Student: The target is ribosomal protein S18-alanine N-acetyltransferase from Actinomycetota: MRTVPALRAQVRLRPMCDADVDAVLALDALVHSTAWSPDFLRSHLDLPDSRTNLVAELNGGLVGHGALLVVADEGHVTTVAVTPDHQRMGVGRVLLAALCRDAGRRGLVAMTLEVRVSNAAAIALYRRFGFAPSGVRPGYYADDGEDALIMWIHDVGGPGFKARVDEEAGRG

The starting design is a 65-residue minibinder: MTKEEQFELVLNLLAKYGDKEEIEKEIEADPDEAMAKAYEKFDNPEAIYLLMDAAELYKQIKAQQ

Predicted structure:
Amino acid sequence: MRTVPALRAQVRLRPMCDADVDAVLALDALVHSTAWSPDFLRSHLDLPDSRTNLVAELNGGLVGHGALLVVADEGHVTTVAVTPDHQRMGVGRVLLAALCRDAGRRGLVAMTLEVRVSNAAAIALYRRFGFAPSGVRPGYYADDGEDALIMWIHDVGGPGFKARVDEEAGRG
Amino acid sequence: MTKEEQFELVLNLLAKYGDKEEIEKEIEADPDEAMAKAYEKFDNPEAIYLLMDAAELYKQIKAQQ
């Protein structure tokens, strides 16, 4: 009998390419993710030294995407978005684990993100990876004026971080 | 693409959100301060990340020499 872990094992991650941009924009709009402009997303393809942009595929179809932007020695998780039909099936966990591992490979010392204060599911996922609340940005989301919760991990590159990421990536 | 070309690309994207010449001068004067104050300067998340990006690229350009 197949379970959520088995379906998650079928999800494939690969670098975003130019052909993905329209589908990524459509996904962001559908799930009310941050509305990055087409020019902003395409610019990441030209700036690979400080970006990681992943798409998640299942059965050849786009089911999610995630992005990391490097500023100094910090990794900013700018997106983790999953299609509604595949939410709560571990795709977000797979994406986040990959971004955390990438931050470790890059030698970063910290990670941060903004998340809607109402997004309890995403906040819970981020907490399991070790992100802790550190503040609020009032009115951060332009579409409805929602506040963002600011979350940080400060022990990226430490053995506790890697163990935590590996445990969460394997959680079935 | 060189770091200088990347810096110019990012500054051109930032021009949608502010005065390109003013932003460039602020970054060149103190890129660490520009990064630290990005959330105070802009309300738009894209502009915030583009500013931090440009400041980091400038630091990398200076560090090459």

Where do they meet?

Tutor: Binder helix 4 lies across the target's Trp36, Phe40 and strand residues including Leu69, Val71 and His76. Helix 1 runs along target Asp39 to Asp49, while helix 3 reaches target Glu114 and Arg137. Every structure here, and every rise or fall in binding, is computed rather than measured.

Student: Judge K3Y/E46H/Y49S: does binding drop?

Tutor: Yes, predicted binding drops sharply. In the starting binder, Lys3 pairs with target Asp49, Glu46 hydrogen-bonds to target Ser37, and Tyr49 to target Glu114. This design has no reliable placement, so the blame cannot be divided.

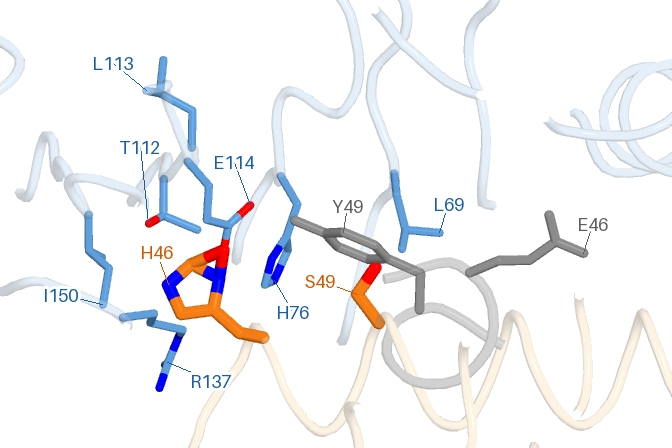
Y49S and E46H near target Leu69, His76 and Glu114, with old side chains gray, new ones orange and target residues blue. Throughout, dashed lines are the polar contacts of just the one model drawn; only those that persist from model to model count as bonds in the text.

Student: Could you say whether K16N/Y39D/E46K is favourable?

Tutor: It is predicted to be very unfavourable. Binder Lys16 only grazes the target, but Tyr39 hydrogen-bonds to target Glu114, which aspartate might repel, and position 46 reverses charge. With no dependable pose, the cause stays uncertain.

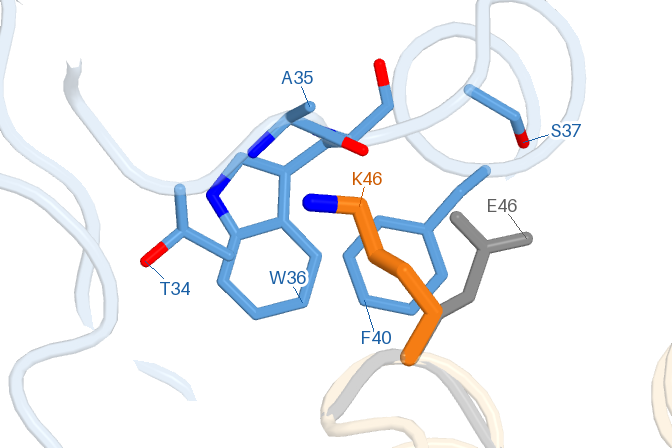
E46K laid onto the earlier design's pose, beside target Trp36, Ser37 and Phe40.

Student: Does E46S strengthen the binder's hold?

Tutor: No, modelled binding weakens. Serine keeps the target's Ser37 backbone bond and Phe40 contact, but loses Trp36 and the Ser37 side chain. New polar contacts from binder Lys16 and Tyr17 apparently cannot replace glutamate's reach.

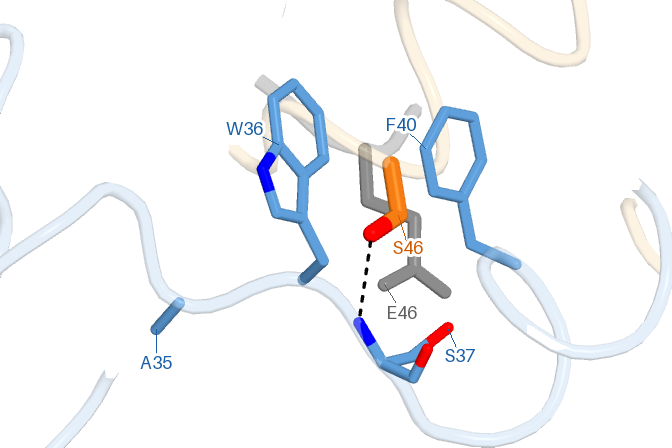
E46S beside target Trp36, Ser37 and Phe40.

Student: Is it correct that E56D outperforms the starting design?

Tutor: Yes, it is predicted to, and it becomes the current lead. The shorter acid keeps its hydrogen bond to the target's Ala72 backbone and adds contact with Val71, perhaps fitting more snugly. Elsewhere, binder Leu9 meets target Leu47 and binder Tyr39 bonds to target Arg137, though binder Met52 leaves target His76.

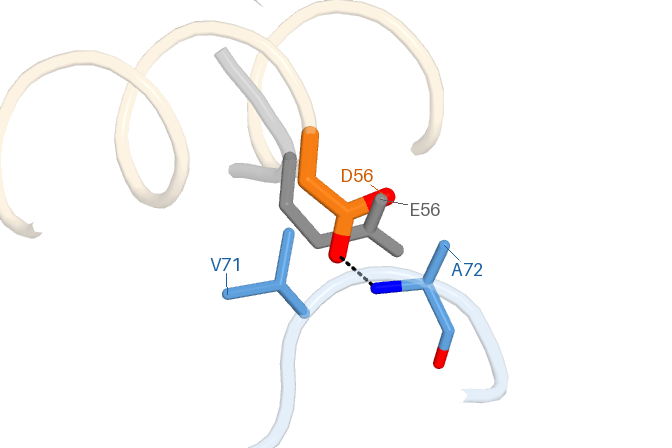
E56D beside target Val71 and Ala72.

Student: Does E46Y/D56P make a better binder?

Tutor: No, a much worse one in the prediction, with no convincing pose. It removes the acids that bond to target Ser37 and Ala72, and proline may also distort binder helix 4.

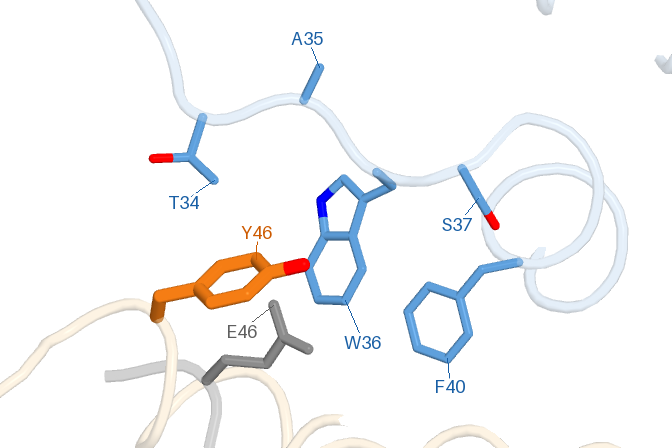
E46Y beside target Trp36, Ser37 and Phe40.

Student: What consequence does L9Y/V10K have?

Tutor: Computed binding becomes weaker. Both new side chains touch target Ser43, the lysine through a hydrogen bond, but binder position 9 gives up target Leu47. Bonds from binder Lys16 to target Ser37 and binder Tyr39 to target Arg137 also vanish, probably outweighing the gain.

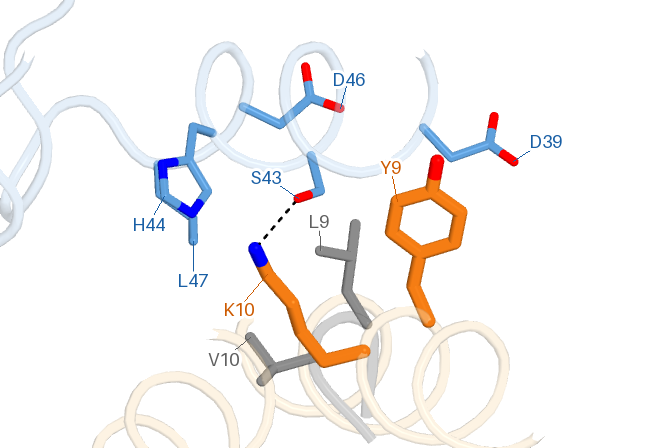
V10K and L9Y near target Ser43, Asp46 and Leu47.

Student: Does binding drop with L13H/K16Y/Y39S?

Tutor: Yes, steeply, by the prediction. Histidine rests on target Asp39 as leucine does, but binder Tyr16 loses the bond to target Ser37, and binder Ser39 loses those to target Glu114 and Arg137. Serine seems too short, although its effect is not isolated.

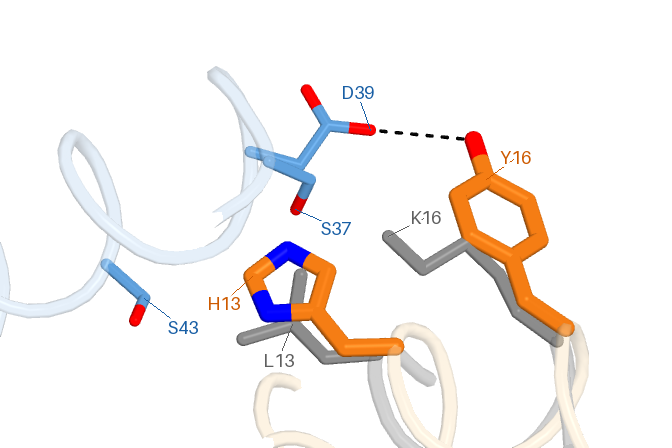
L13H and K16Y near target Ser37, Asp39 and Ser43.

Student: Is E46L/Y49L a favourable change?

Tutor: No, it is computed to be highly unfavourable, and no clear pose emerges. Leucine is hydrophobic, but its side chain cannot supply the hydrogen bonds to target Ser37, His76 and Glu114. That suggests this patch needs polar partners as well as packing.

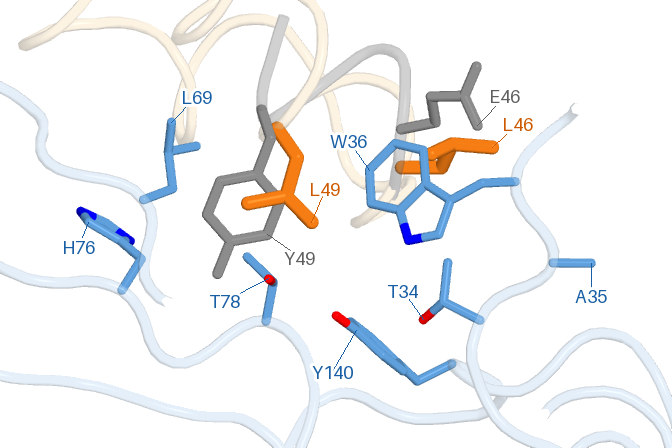
Y49L and E46L near target Trp36, Leu69 and His76.

Student: Does K3Y/Y39Q/D56Y strengthen the hold?

Tutor: No, the expected hold is weaker. Binder Tyr3 forfeits the salt bridge to target Asp49. Glutamine keeps target Arg137 but misses Glu114, and binder Tyr56 touches target Ala72 without the backbone bond. Any of these losses could contribute.

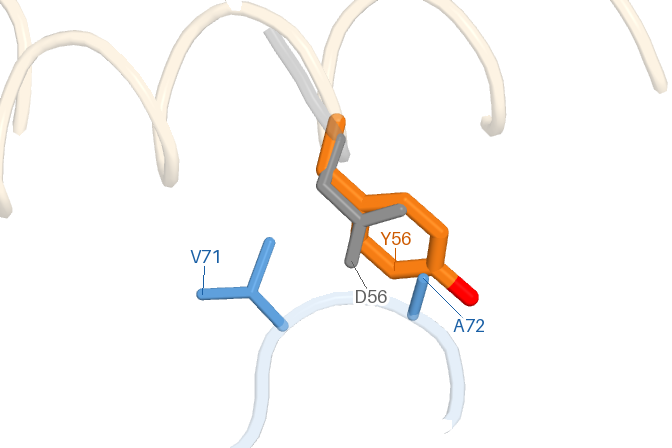
D56Y beside target Val71 and Ala72.

Student: Does E46P/Y49A/D56V outperform the current lead?

Tutor: No, it is predicted to fall far short and cannot be placed reliably. Binder helix 4 loses the side chains bonding to target Ser37, His76, Glu114 and Ala72, along with the ring lying against target Trp36.

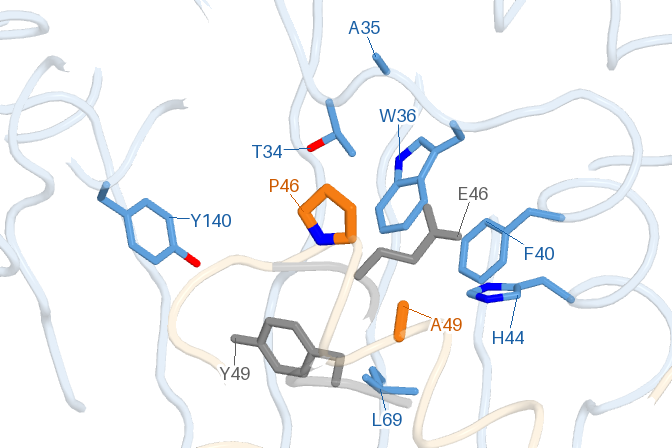
Y49A and E46P near target Trp36, Phe40 and Leu69.

Student: Does L9K/D53E make this a better binder?

Tutor: Yes, according to the prediction, and both changes join E56D in the current lead. Binder Lys9 still lies against target Leu47 while adding a salt bridge to target Asp46. Binder Glu53 keeps the bridge to target Arg51 and gains a hydrogen bond to target Ser50. Extra reach plausibly helps both, but neither earns separate credit.

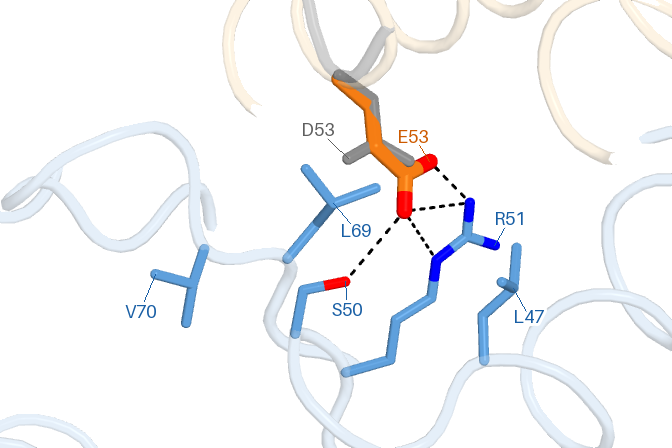
D53E near target Ser50, Arg51 and Leu69.

Student: What does M35Y/E46A/Y49P do to binding?

Tutor: Predicted binding becomes far weaker. With no trustworthy pose, the fate of binder position 35 against target Val71 is unknown. Losing binder Glu46 and Tyr49, while putting proline inside their helix, is a likely explanation.

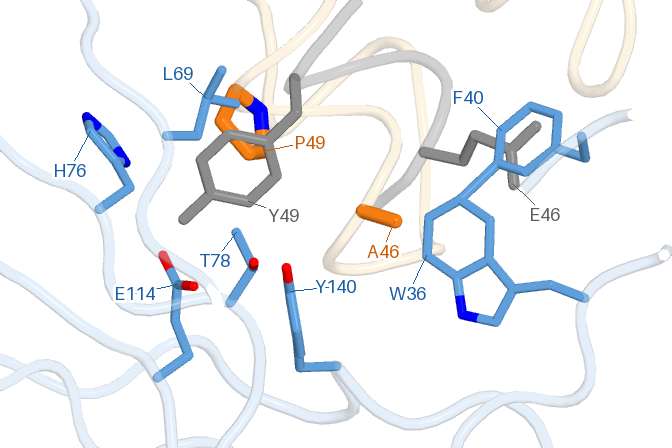
Y49P and E46A near target Trp36, Phe40 and Glu114.

Student: Judge P45M: does binding drop?

Tutor: Yes, it drops in the model. Methionine retains proline's contacts with target Trp36 and Tyr140 but loses Thr34. Bonds from binder Tyr39 to target Glu114 and binder Tyr49 to target His76 disappear too, suggesting that the interface shifts.

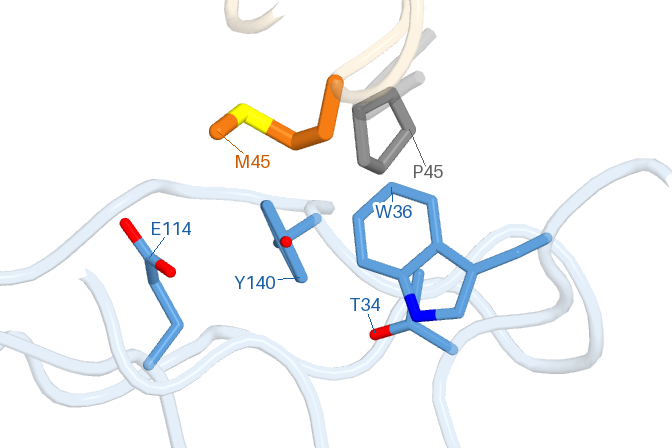
P45M near target Thr34, Trp36 and Tyr140.

Student: Would you call E46F favourable?

Tutor: No, the prediction is strongly unfavourable, and this change alone leaves no credible pose. Despite the aromatic target neighbours Trp36 and Phe40, phenylalanine seems unsuitable: it cannot bond to target Ser37 and may crowd that loop. Serine, which keeps the backbone bond, costs less.

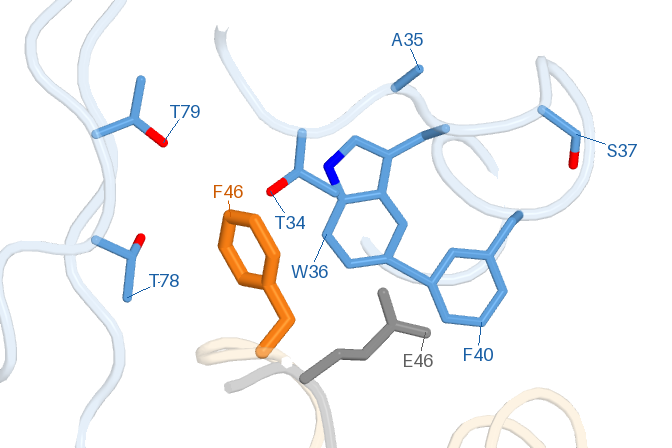
E46F beside target Trp36, Ser37 and Phe40.

Student: Does M35W/Y49S strengthen binding?

Tutor: No, computed binding weakens greatly. Tryptophan keeps target Val71 and adds Ala72, but serine merely brushes target Trp36 and Leu69 and loses tyrosine's bonds to His76 and Glu114. The vacated space is the likelier cause, though binder Lys3 and Met52 also lose contacts and tryptophan may share the blame.

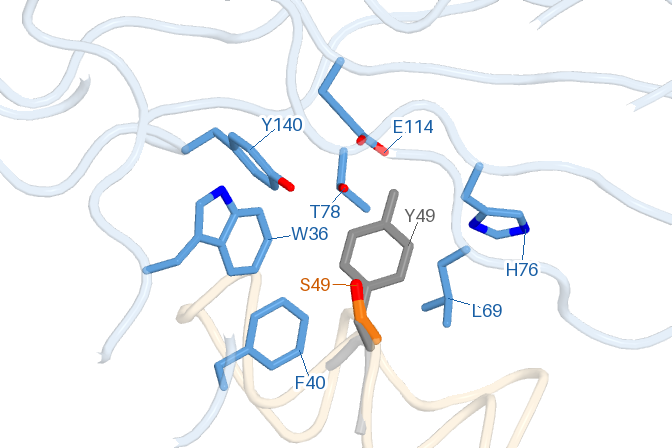
Y49S near target Trp36, Leu69, His76 and Glu114.

Student: Is it correct that P45R/L57Y/Q64E outperforms the current lead?

Tutor: Yes, it is predicted to bind better, and all three changes are kept. Binder Arg45 packs against target Trp36 and Tyr140 and, unlike methionine, hydrogen-bonds to Tyr140 and the Thr34 backbone. Where leucine makes no lasting contact, binder Tyr57 lies on target Asp49 and Ser50, bonding to the latter. Binder Gln6 also gains a bond to the target's Asp49 backbone. Binder position 64 has no consistent contact either way, so the other changes probably explain the gain, in unknown shares.

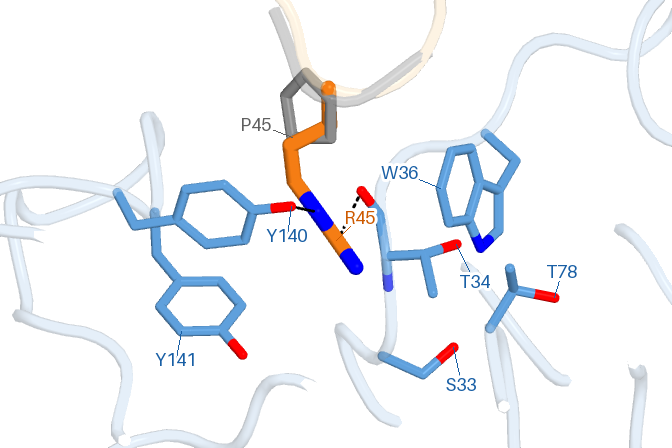
P45R near target Thr34, Trp36 and Tyr140.

Student: Which design is best overall?

Tutor: L9K/P45R/D53E/E56D/L57Y/Q64E, predicted to bind far better than the start, with a confidently modelled interface: MTKEEQFEKVLNLLAKYGDKEEIEKEIEADPDEAMAKAYEKFDNREAIYLLMEAADYYKQIKAEQ

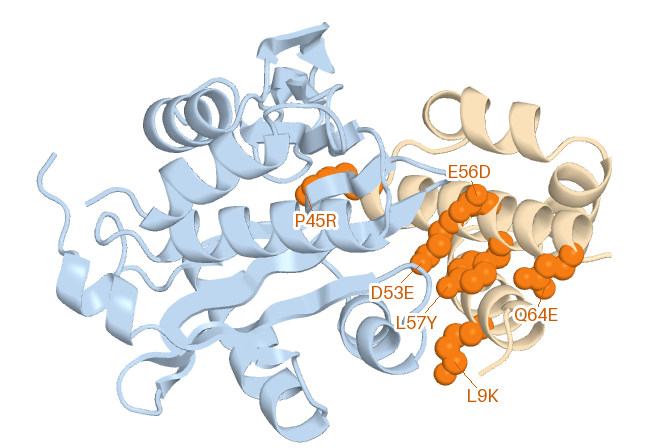
The whole final complex, with the target pale blue, the binder pale orange and side chains that differ from the start as orange spheres.

Student: What does this target want from a binder?

Tutor: The predictions favour side chains that both pack and make polar bonds. At the centre, binder Glu46 joins target Trp36, Ser37 and Phe40, while binder Tyr49 and Tyr39 offer rings for packing and hydroxyls for target Glu114. Single changes support the glutamate; the evidence for the tyrosines comes from combined changes.

Around that centre, they favour a short acid at binder position 56 for target Ala72, glutamate at 53 and tyrosine at 57 around target Ser50, arginine at 45 for target Thr34 and Tyr140, and lysines at 3 and 9 for target Asp49 and Asp46. They argue against replacing binder Glu46, shrinking the central tyrosines, trading polar bonds for hydrophobic bulk and, less certainly, adding proline within helix 4.